The target is the lipoprotein LpqH from Mycobacteriaceae.

Target sequence: MPPGTAQVTINDHALPETHAVKCVPMGSLTAVTTGDSAVGTNAFVSNESALTAKSVNISNLGGFTGSFADGLQGAAGVTLQGYTYTIRGRAEGFDTDNASLRAVGTFTIKVAC

Starting antibody Fv, with heavy and light chains each numbered sequentially: VH: QVQLVQSGAEVKKPGSSVKVSCKASGGSLSNNELSWVRQAPGQGLEWMGWIFSNPDATNYAQKFQGRVIITADESSNTAYMELNSLKSEDTAVYYCAKLDITIVQTGNKYGLEVKIIWGQGTMVTVSS VL: DIVLTQTPLSLPVSLGDQASISCRSSQSLLDKFGNNNLHWYLQKPGQSPKLLIYKASNRASGVPDRFSGSGSGTDFTLKISRVEAEDLGVYFCSQQGVDDPYTFGAGTKLELK

Structure prediction before any mutation:
Amino acid sequence: MPPGTAQVTINDHALPETHAVKCVPMGSLTAVTTGDSAVGTNAFVSNESALTAKSVNISNLGGFTGSFADGLQGAAGVTLQGYTYTIRGRAEGFDTDNASLRAVGTFTIKVAC
Amino acid sequence: QVQLVQSGAEVKKPGSSVKVSCKASGGSLSNNELSWVRQAPGQGLEWMGWIFSNPDATNYAQKFQGRVIITADESSNTAYMELNSLKSEDTAVYYCAKLDITIVQTGNKYGLEVKIIWGQGTMVTVSS
Amino acid sequence: DIVLTQTPLSLPVSLGDQASISCRSSQSLLDKFGNNNLHWYLQKPGQSPKLLIYKASNRASGVPDRFSGSGSGTDFTLKISRVEAEDLGVYFCSQQGVDDPYTFGAGTKLELK
């Protein structure tokens, strides 16, 4: 993938490619953001030992808002090929348009840093 | 550190309304769920509803549907709970609360710290 | 609504005793991720509740290891291995993330004999 691009899939529905990508290394931790705070994702990944996902927050993508937090809710894994992260898992949340509907959001976030 | 500071105690007459504020500092209410929970004197806890700010979403307990309005103002980082048509049984301490998850480094490892941050509570007394 | 029934409602102890508090749910709190969505709080007089245990068995930040939670599905237990004076107060179980409304047990008052 070209640097500075991302592809996000929510509940098996691929969303349009985005160039709203921000990757911020902080030692062995990397913050990976797609979109913005209203419509987008924010993830933290660590490479201090095995590459692991610590958190993923999804805001209003594919009708879903929710999160994965390591040890608390959901599940996620991350791989790195070249400079492209693939962050894949399941988040717990709600249907953004009907908050009383608790939902699981499966996600795949591919980000070329 | 996230802190939630609520408005002061109120005394209300039956049939009136109350609006309690919950101001966050040290963190944003945006992209976070914030709940309102009440506790009548000597009683247990009762969830009233939550708001998620940006995207805006609300979810109310059915018992309060039609009487409660939960809002948030992102510019002031403040949430509000309004309860209408007050009855004496609405006398309670009203709390706002939110989940706070922080990534922390201990040695060479990253982990999550999980807390629930509660406001200090707002006593609302409904009496004739 | 999911009903949480705590026993006992009052638990007199001496300092240094082991304490055990039960919470029974009217419905299973096990979600499809394998998480038990039962949480434990302590409320001291004049204070807001404080989270002790989340997802049945995970200690919240700053909670001493003398606190432990166990159980699955509908039956859950909070144990305190050696009661200290700071542990006195009312303990509540809660379910959040399974069904709305979020609900709480009636509380167990841990008090000196």
């Amino acid at each position: 993938m070209p640097p500075g691009t991302a592809q996000v899939t929510i509940n098996d529905h691929a969303l349009p490619e985005t160039h709203a990508v921000k990757c911020v290394p902080m030692g062995s931790l990397t913050a990976v953001t797609t979109g913005d705070s209203a419509v987008g994702t924010n993830a933290f990944v660590s490479n201090e030992s095995a590459l692991t996902a610590k958190s993923v927050n999804i805001s209003n993508l594919g009708g879903f808002t929710g999160s994965f937090a390591d040890g608390l809710q959901g599940a996620a894994g991350v791989t790195l090929q070249g400079y492209t992260y693939t962050i894949r898992g399941r988040a717990e949340g709600f249907d953004t348009d009907n908050a009383s509907l608790r939902a699981v959001g499966t996600f795949t976030i591919k980000v070329a840093c | 550190q996230v802190q939630l500071v609520q408005s002061g105690a109120e005394v209300k007459k039956p049939g009136s309304s109350v609006k309690v504020s919950c101001k966050a500092s040290g963190g944003s209410l945006s992209n976070n769920e914030l709940s309102w929970v009440r506790q009548a004197p000597g009683q247990g806890l009762e969830w009233m509803g939550w708001i998620f700010s940006n995207p805006d979403a609300t979810n109310y307990a059915q018992k309060f549907q039609g009487r409660v309005i939960i809002t948030a103002d992102e510019s002031s980082n403040t949430a509000y709970m309004e309860l209408n048509s007050l009855k004496s049984e609405d006398t309670a301490v009203y709390y706002c609360a939110k989940l706070d998850i922080t990534i922390v480094q201990t040695g060479n490892k990253y982990g999550l710290e999980v807390k629930i941050i509660w406001g200090q509570g707002t006593m609302v007394t409904v009496s004739s | 609504d999911i009903v949480l029934t705590q026993t006992p409602l009052s638990l007199p102890v001496s300092l240094g005793d082991q304490a055990s508090i039960s919470c029974r749910s009217s419905q299973s709190l096990l979600d499809k991720f394998g998480n038990n969505n039962l949480h434990w709080y302590l409320q001291k007089p004049g204070q807001s509740p404080k989270l002790l245990i989340y997802k049945a068995s995970n200690r919240a930040s700053g909670v001493p290891d003398r606190f432990s939670g166990s159980g699955s599905g509908t039956d859950f237990t909070l144990k305190i291995s050696r009661v200290e004076a700071e542990d006195l107060g009312v303990y509540f179980c809660s379910q959040q993330g399974v069904d709305d409304p979020y609900t709480f047990g009636a509380g167990t008052k841990l008090e000196l004999k």

All structures and binding outcomes described here are computed, not measured.

## Candidate 1: heavy 55

The likely effect of swapping heavy proline 55 to isoleucine is stronger binding. In CDR-H2, the proline rests against target Asn60 and Thr96, whereas isoleucine meets Ala38, Ser59, Thr65 and Phe94. Its branched side chain may cover this surface better. Heavy Asn54 also takes over hydrogen bonds to target Ser59 and the Ser37 backbone from heavy Asn31. The swap is kept.

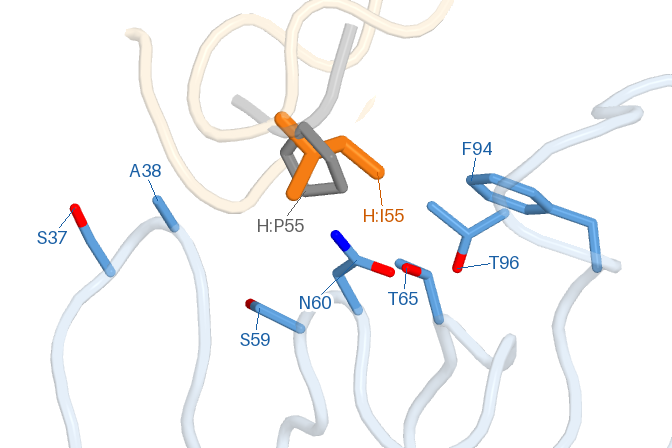
Heavy proline 55 (gray) to isoleucine (orange), with target residues including Ala38, Ser59, Thr65 and Phe94 in blue. Each close-up shows one of several predicted models, with close polar atoms joined by dashes; the discussion ignores those that don't recur across predictions.

## Candidate 2: heavy 108 and light 97

Engineered into the best design so far, heavy asparagine 108 to glycine and light glycine 97 to alanine loosen predicted binding greatly. Heavy 108 loses a marginal contact with target Glu48, while light 97 still only grazes target Arg102. The pose shifts, and heavy Tyr110 loses its backbone hydrogen bond to target Lys54. Either swap could alter loop flexibility, and neither is kept.

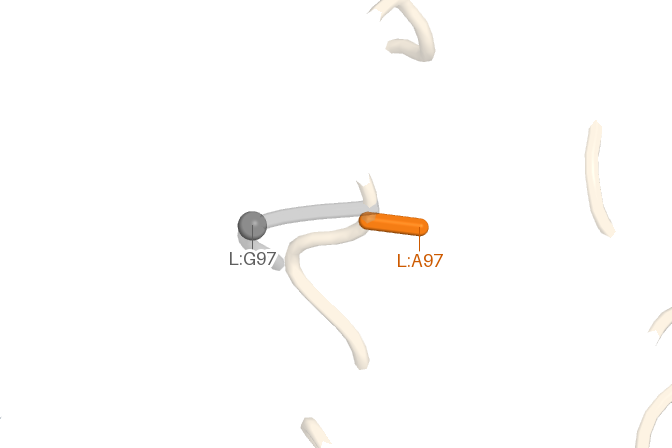
Light glycine 97 to alanine, with the old binder overlaid on the new pose and no target residue close enough to draw.

## Candidate 3: heavy 52 and light 100

When introduced together, heavy phenylalanine 52 to tyrosine and light aspartate 100 to tyrosine improve predicted binding. Heavy Tyr52 stays against target Phe94 but leaves Thr65. In CDR-L3, light 100 trades a salt bridge with target Arg102 for packing against Ser100. These contacts do not readily explain the gain, and neither swap is isolated. Both carry forward.

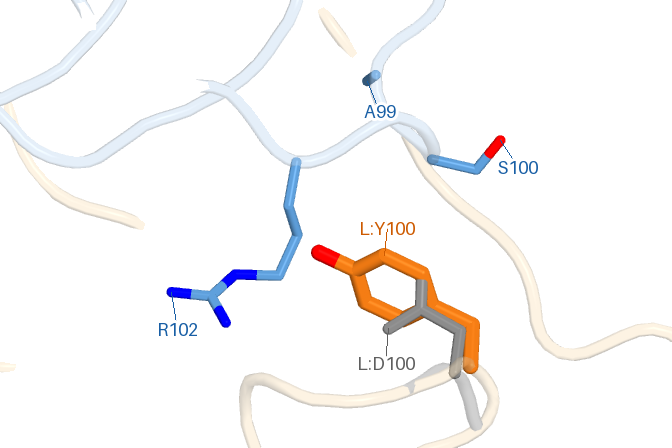
Light aspartate 100 to tyrosine, beside target Ala99, Ser100 and Arg102.

## Candidate 4: light 37 and 100

In the variant with light asparagine 37 to tyrosine and light tyrosine 100 to aspartate, the modelled hold on the target is weaker. Light Tyr37 gains a hydrogen bond to target Glu92. The restored aspartate only brushes target Ser100 and does not recover its salt bridge. Lost aromatic packing may be responsible, although either swap could contribute. Both are dropped.

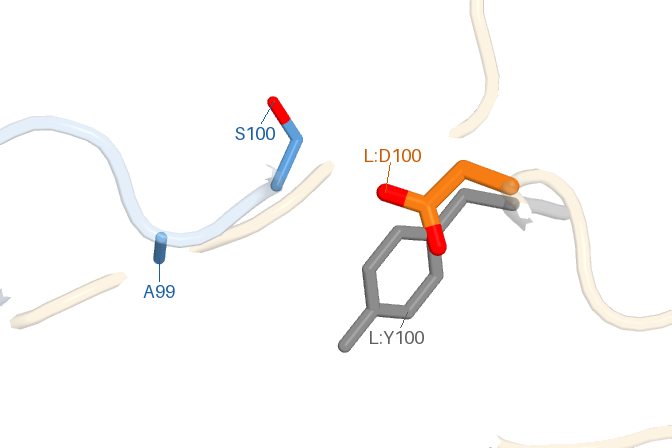
Light tyrosine 100 to aspartate, beside target Ala99 and Ser100.

## Candidate 5: heavy 55, heavy 103 and light 99

The likely effect of heavy isoleucine 55 to asparagine, heavy isoleucine 103 to valine and light aspartate 99 to arginine is that binding gets stronger. Heavy Asn55 replaces nonpolar packing with a hydrogen bond to target Thr65, a plausible partner for an amide. Heavy Val103 retains contact with target Leu29 and Phe44, and light 99 has no lasting contact before or after. No single swap can be credited, and all three are kept.

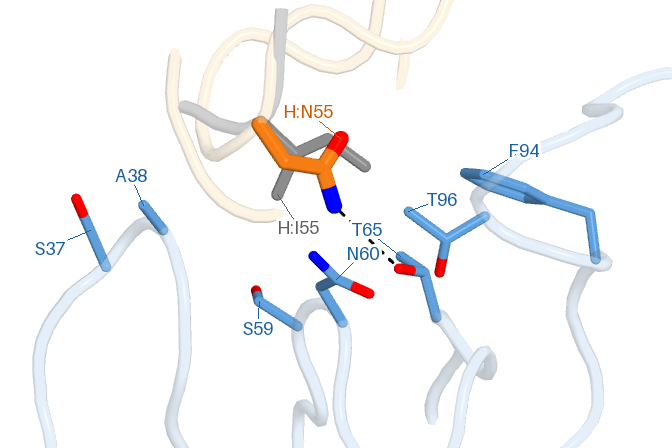
Heavy isoleucine 55 to asparagine, near target Ala38, Thr65 and Phe94.

## Candidate 6: heavy 110, light 98 and light 100

Built into the best design so far, heavy tyrosine 110 to leucine, light valine 98 to histidine and light tyrosine 100 to methionine sharply loosen predicted binding. Heavy Leu110 keeps the backbone hydrogen bonds to target Glu48 and Lys54 but no longer reaches Ser28. Light Met100 loses target Ser100, and light 98 remains peripheral. Removing two broad rings may cost surface fit, though the effects are not separated. None is retained.

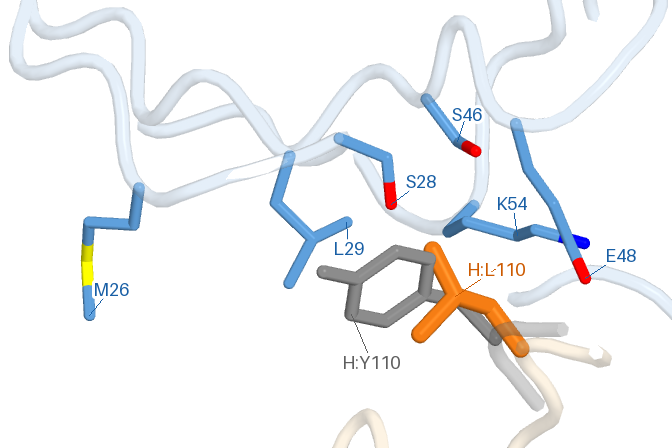
Heavy tyrosine 110 to leucine, near target Ser28, Leu29, Glu48 and Lys54.

## Candidate 7: heavy 103

When introduced alone, heavy valine 103 to proline impairs predicted binding. Valine in this CDR-H3 position touches both Leu29 and Phe44 of the target, while proline reaches only Phe44. Proline probably covers this hydrophobic patch less well and may also constrain the loop. Valine stays.

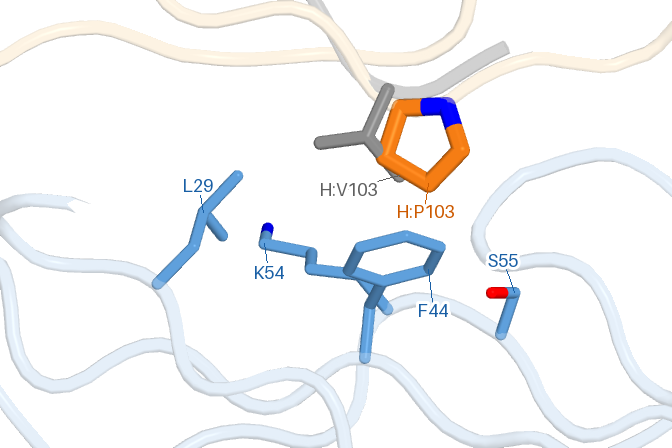
Heavy valine 103 to proline, with target Leu29, Phe44, Lys54 and Ser55.

## Candidate 8: heavy 57 and light 97

With heavy alanine 57 to lysine and light glycine 97 to alanine, the binder's computed hold is weaker. Heavy Lys57 keeps target Phe94 and adds packing and a hydrogen bond at Thr96, while light 97 remains at the fringe of target Arg102. Some contacts form elsewhere, but heavy Asn55 loses its bond to target Thr65, and heavy Ile101 leaves target Leu72. These losses may outweigh the gains. Both swaps are discarded.

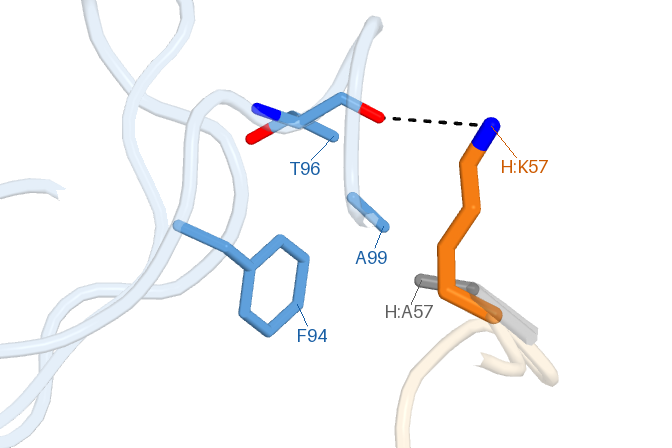
Heavy alanine 57 to lysine, with target Phe94, Thr96 and Ala99.

## Candidate 9: heavy 114

The expected effect of heavy valine 114 to phenylalanine is stronger binding. Valine scarcely reaches target Leu72 from CDR-H3, whereas the larger ring lies against it, probably burying more hydrophobic surface. Heavy Leu112 also gains contact with target Lys54, and light Phe33 with target Arg90. This becomes the best design so far.

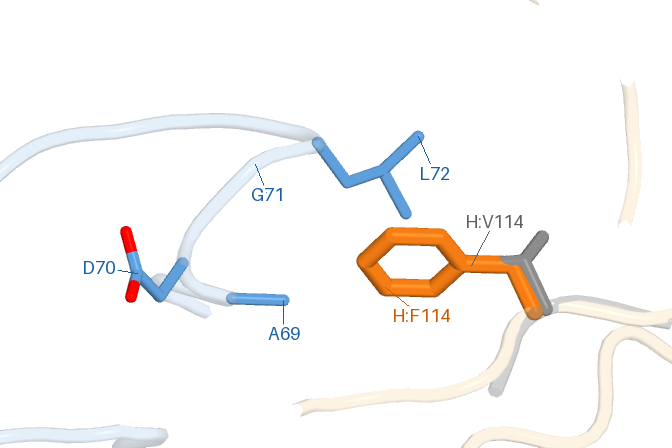
Heavy valine 114 to phenylalanine, with target Ala69, Asp70, Gly71 and Leu72.

## Candidate 10: heavy 112

Engineered into the best design so far, heavy leucine 112 to aspartate loosens predicted binding severely. Leucine sits against target Lys54, Ala69 and Asp70. The variant cannot be placed reliably on the target, so its contacts are unknown. Aspartate plausibly removes nonpolar packing and brings a repelling charge near target Asp70. Leucine stays.

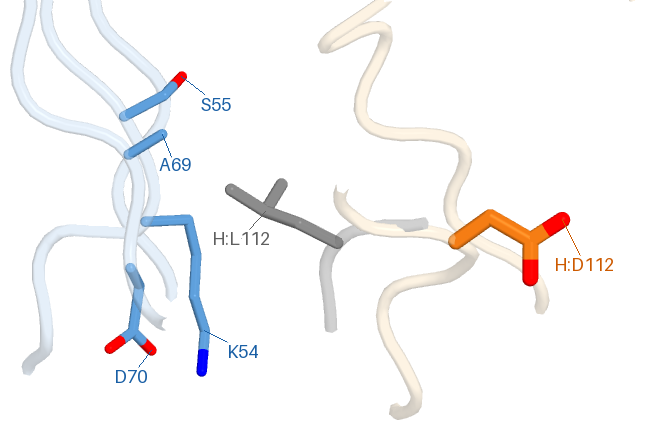
Heavy leucine 112 to aspartate, overlaid on the earlier pose with target Lys54, Ser55, Ala69 and Asp70.

## Candidate 11: light 102

When introduced into this binder, light tyrosine 102 to valine has essentially no effect on predicted binding. Neither side chain engages the target consistently from this CDR-L3 position, which probably explains the tolerance. The swap is not adopted.

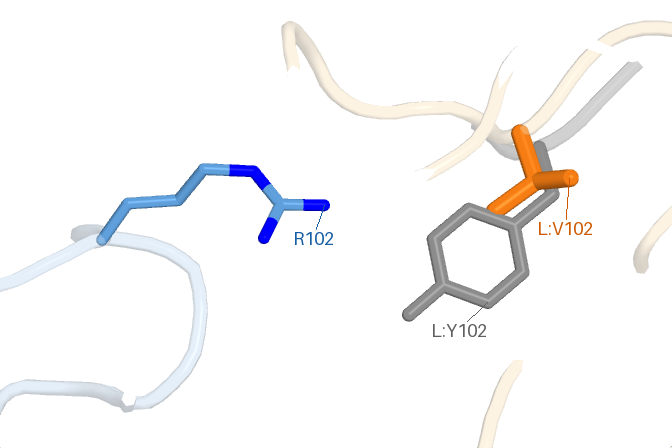
Light tyrosine 102 to valine, with target Arg102.

## Candidate 12: heavy 109 and light 96

In the variant with heavy lysine 109 to leucine and light glutamine 96 to threonine, the modelled hold is about unchanged. Leucine leans on target Glu48 as lysine does, suggesting that this contact needs no positive charge. Light Thr96 gains only a glancing contact with target Arg102. Neither swap carries forward.

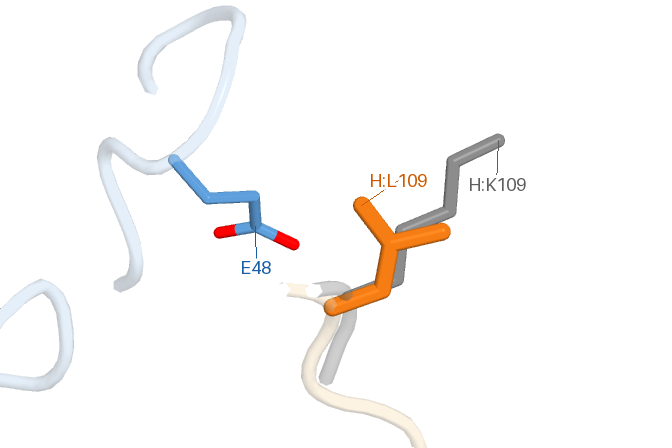
Heavy lysine 109 to leucine, with target Glu48.

## Candidate 13: light 33

Swapping light phenylalanine 33 to tyrosine likely leaves binding neither stronger nor weaker. The CDR-L1 ring exchanges target Arg90 and Val104 for Gln73 and Gly74, and adds a hydrogen bond to Glu92. Light Lys32 forms a salt bridge with that glutamate, while heavy Leu112 loses target Lys54. Gains and losses appear to cancel, and phenylalanine stays.

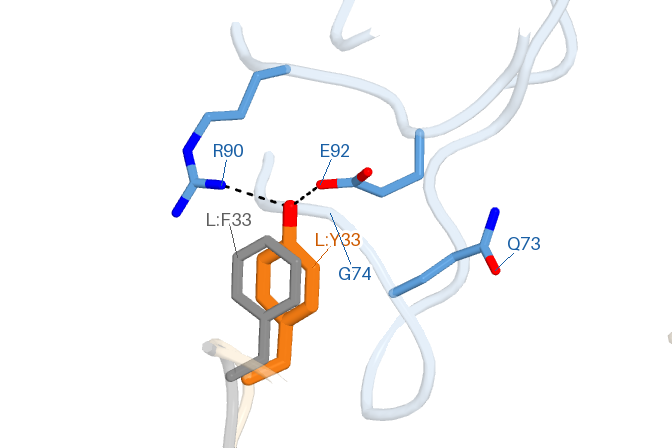
Light phenylalanine 33 to tyrosine, with the old binder overlaid on the new pose near target Gln73, Gly74, Arg90 and Glu92.

## Candidate 14: light 97

Placed in the best design so far, light glycine 97 to serine loosens predicted binding. Serine turns a faint contact with target Arg102 into a backbone hydrogen bond, so the contacts do not explain the decline. Both candidates with alanine here also fare worse, suggesting that CDR-L3 benefits from glycine's small size or backbone freedom. Glycine stays.

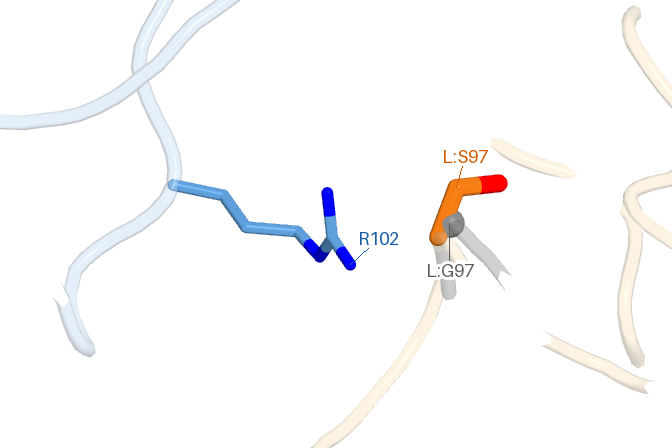
Light glycine 97 to serine, with target Arg102.

## Candidate 15: light 35

When introduced into this binder, light asparagine 35 to glutamine has no appreciable effect on predicted binding. Asparagine makes no persistent contact, while the longer glutamine touches target Leu72 and hydrogen-bonds to the Gly71 backbone. The cost of ordering and desolvating a flexible amide may offset these gains. The swap is not kept.

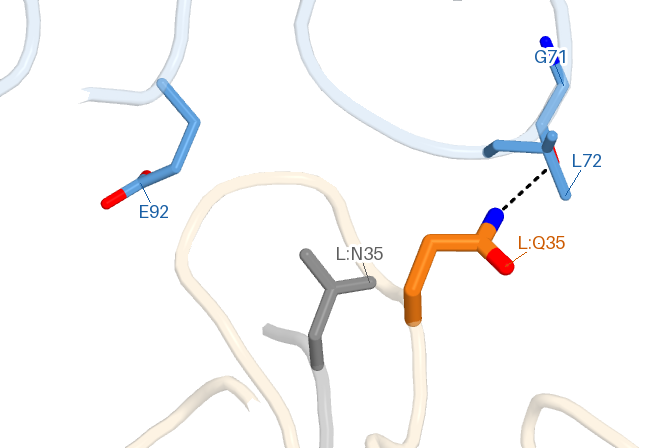
Light asparagine 35 to glutamine, with target Gly71, Leu72 and Glu92.

## The final design

Candidate 9 is the best overall, with a confidently modelled interface and far better predicted binding than the start. It carries heavy Tyr52, Asn55, Val103 and Phe114, and light Arg99 and Tyr100.

Final sequence: VH: QVQLVQSGAEVKKPGSSVKVSCKASGGSLSNNELSWVRQAPGQGLEWMGWIYSNNDATNYAQKFQGRVIITADESSNTAYMELNSLKSEDTAVYYCAKLDITVVQTGNKYGLEFKIIWGQGTMVTVSS VL: DIVLTQTPLSLPVSLGDQASISCRSSQSLLDKFGNNNLHWYLQKPGQSPKLLIYKASNRASGVPDRFSGSGSGTDFTLKISRVEAEDLGVYFCSQQGVRYPYTFGAGTKLELK

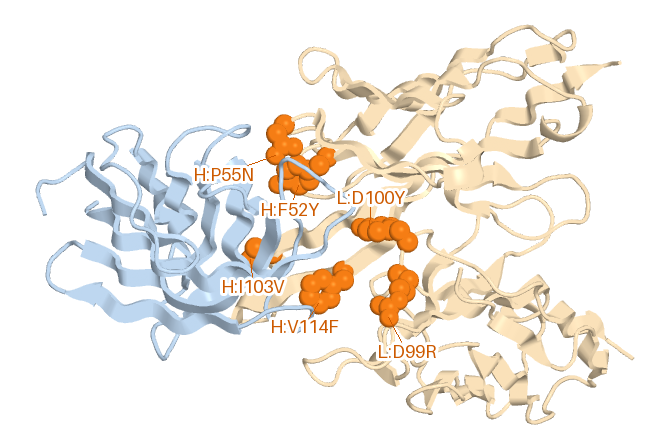
The final complex, with the target pale blue, the binder pale orange and side chains that differ from the start as orange spheres.

## What LpqH wants from a binder

The predictions favor a largely nonpolar CDR-H3 face. The clearest evidence supports phenylalanine at heavy 114 against target Leu72, leucine at heavy 112 beside target Ala69 and Asp70, and a branched aliphatic residue at heavy 103 spanning target Leu29 and Phe44.

Combined swaps give less direct support to tyrosine at heavy 110 by target Ser28, tyrosine at light 100 by target Ser100, and asparagine at heavy 55 bonding to target Thr65. Heavy Trp50 and Tyr52 supply aromatic packing around target Phe94, and light 33 accepts phenylalanine or tyrosine beside target Glu92.

The predictions disfavor aspartate at heavy 112, proline at heavy 103 and even small side chains in place of light Gly97. An added hydrogen bond does not by itself ensure better predicted binding, so they favor preserving the existing packing and extending it where a side chain falls just short of a hydrophobic partner.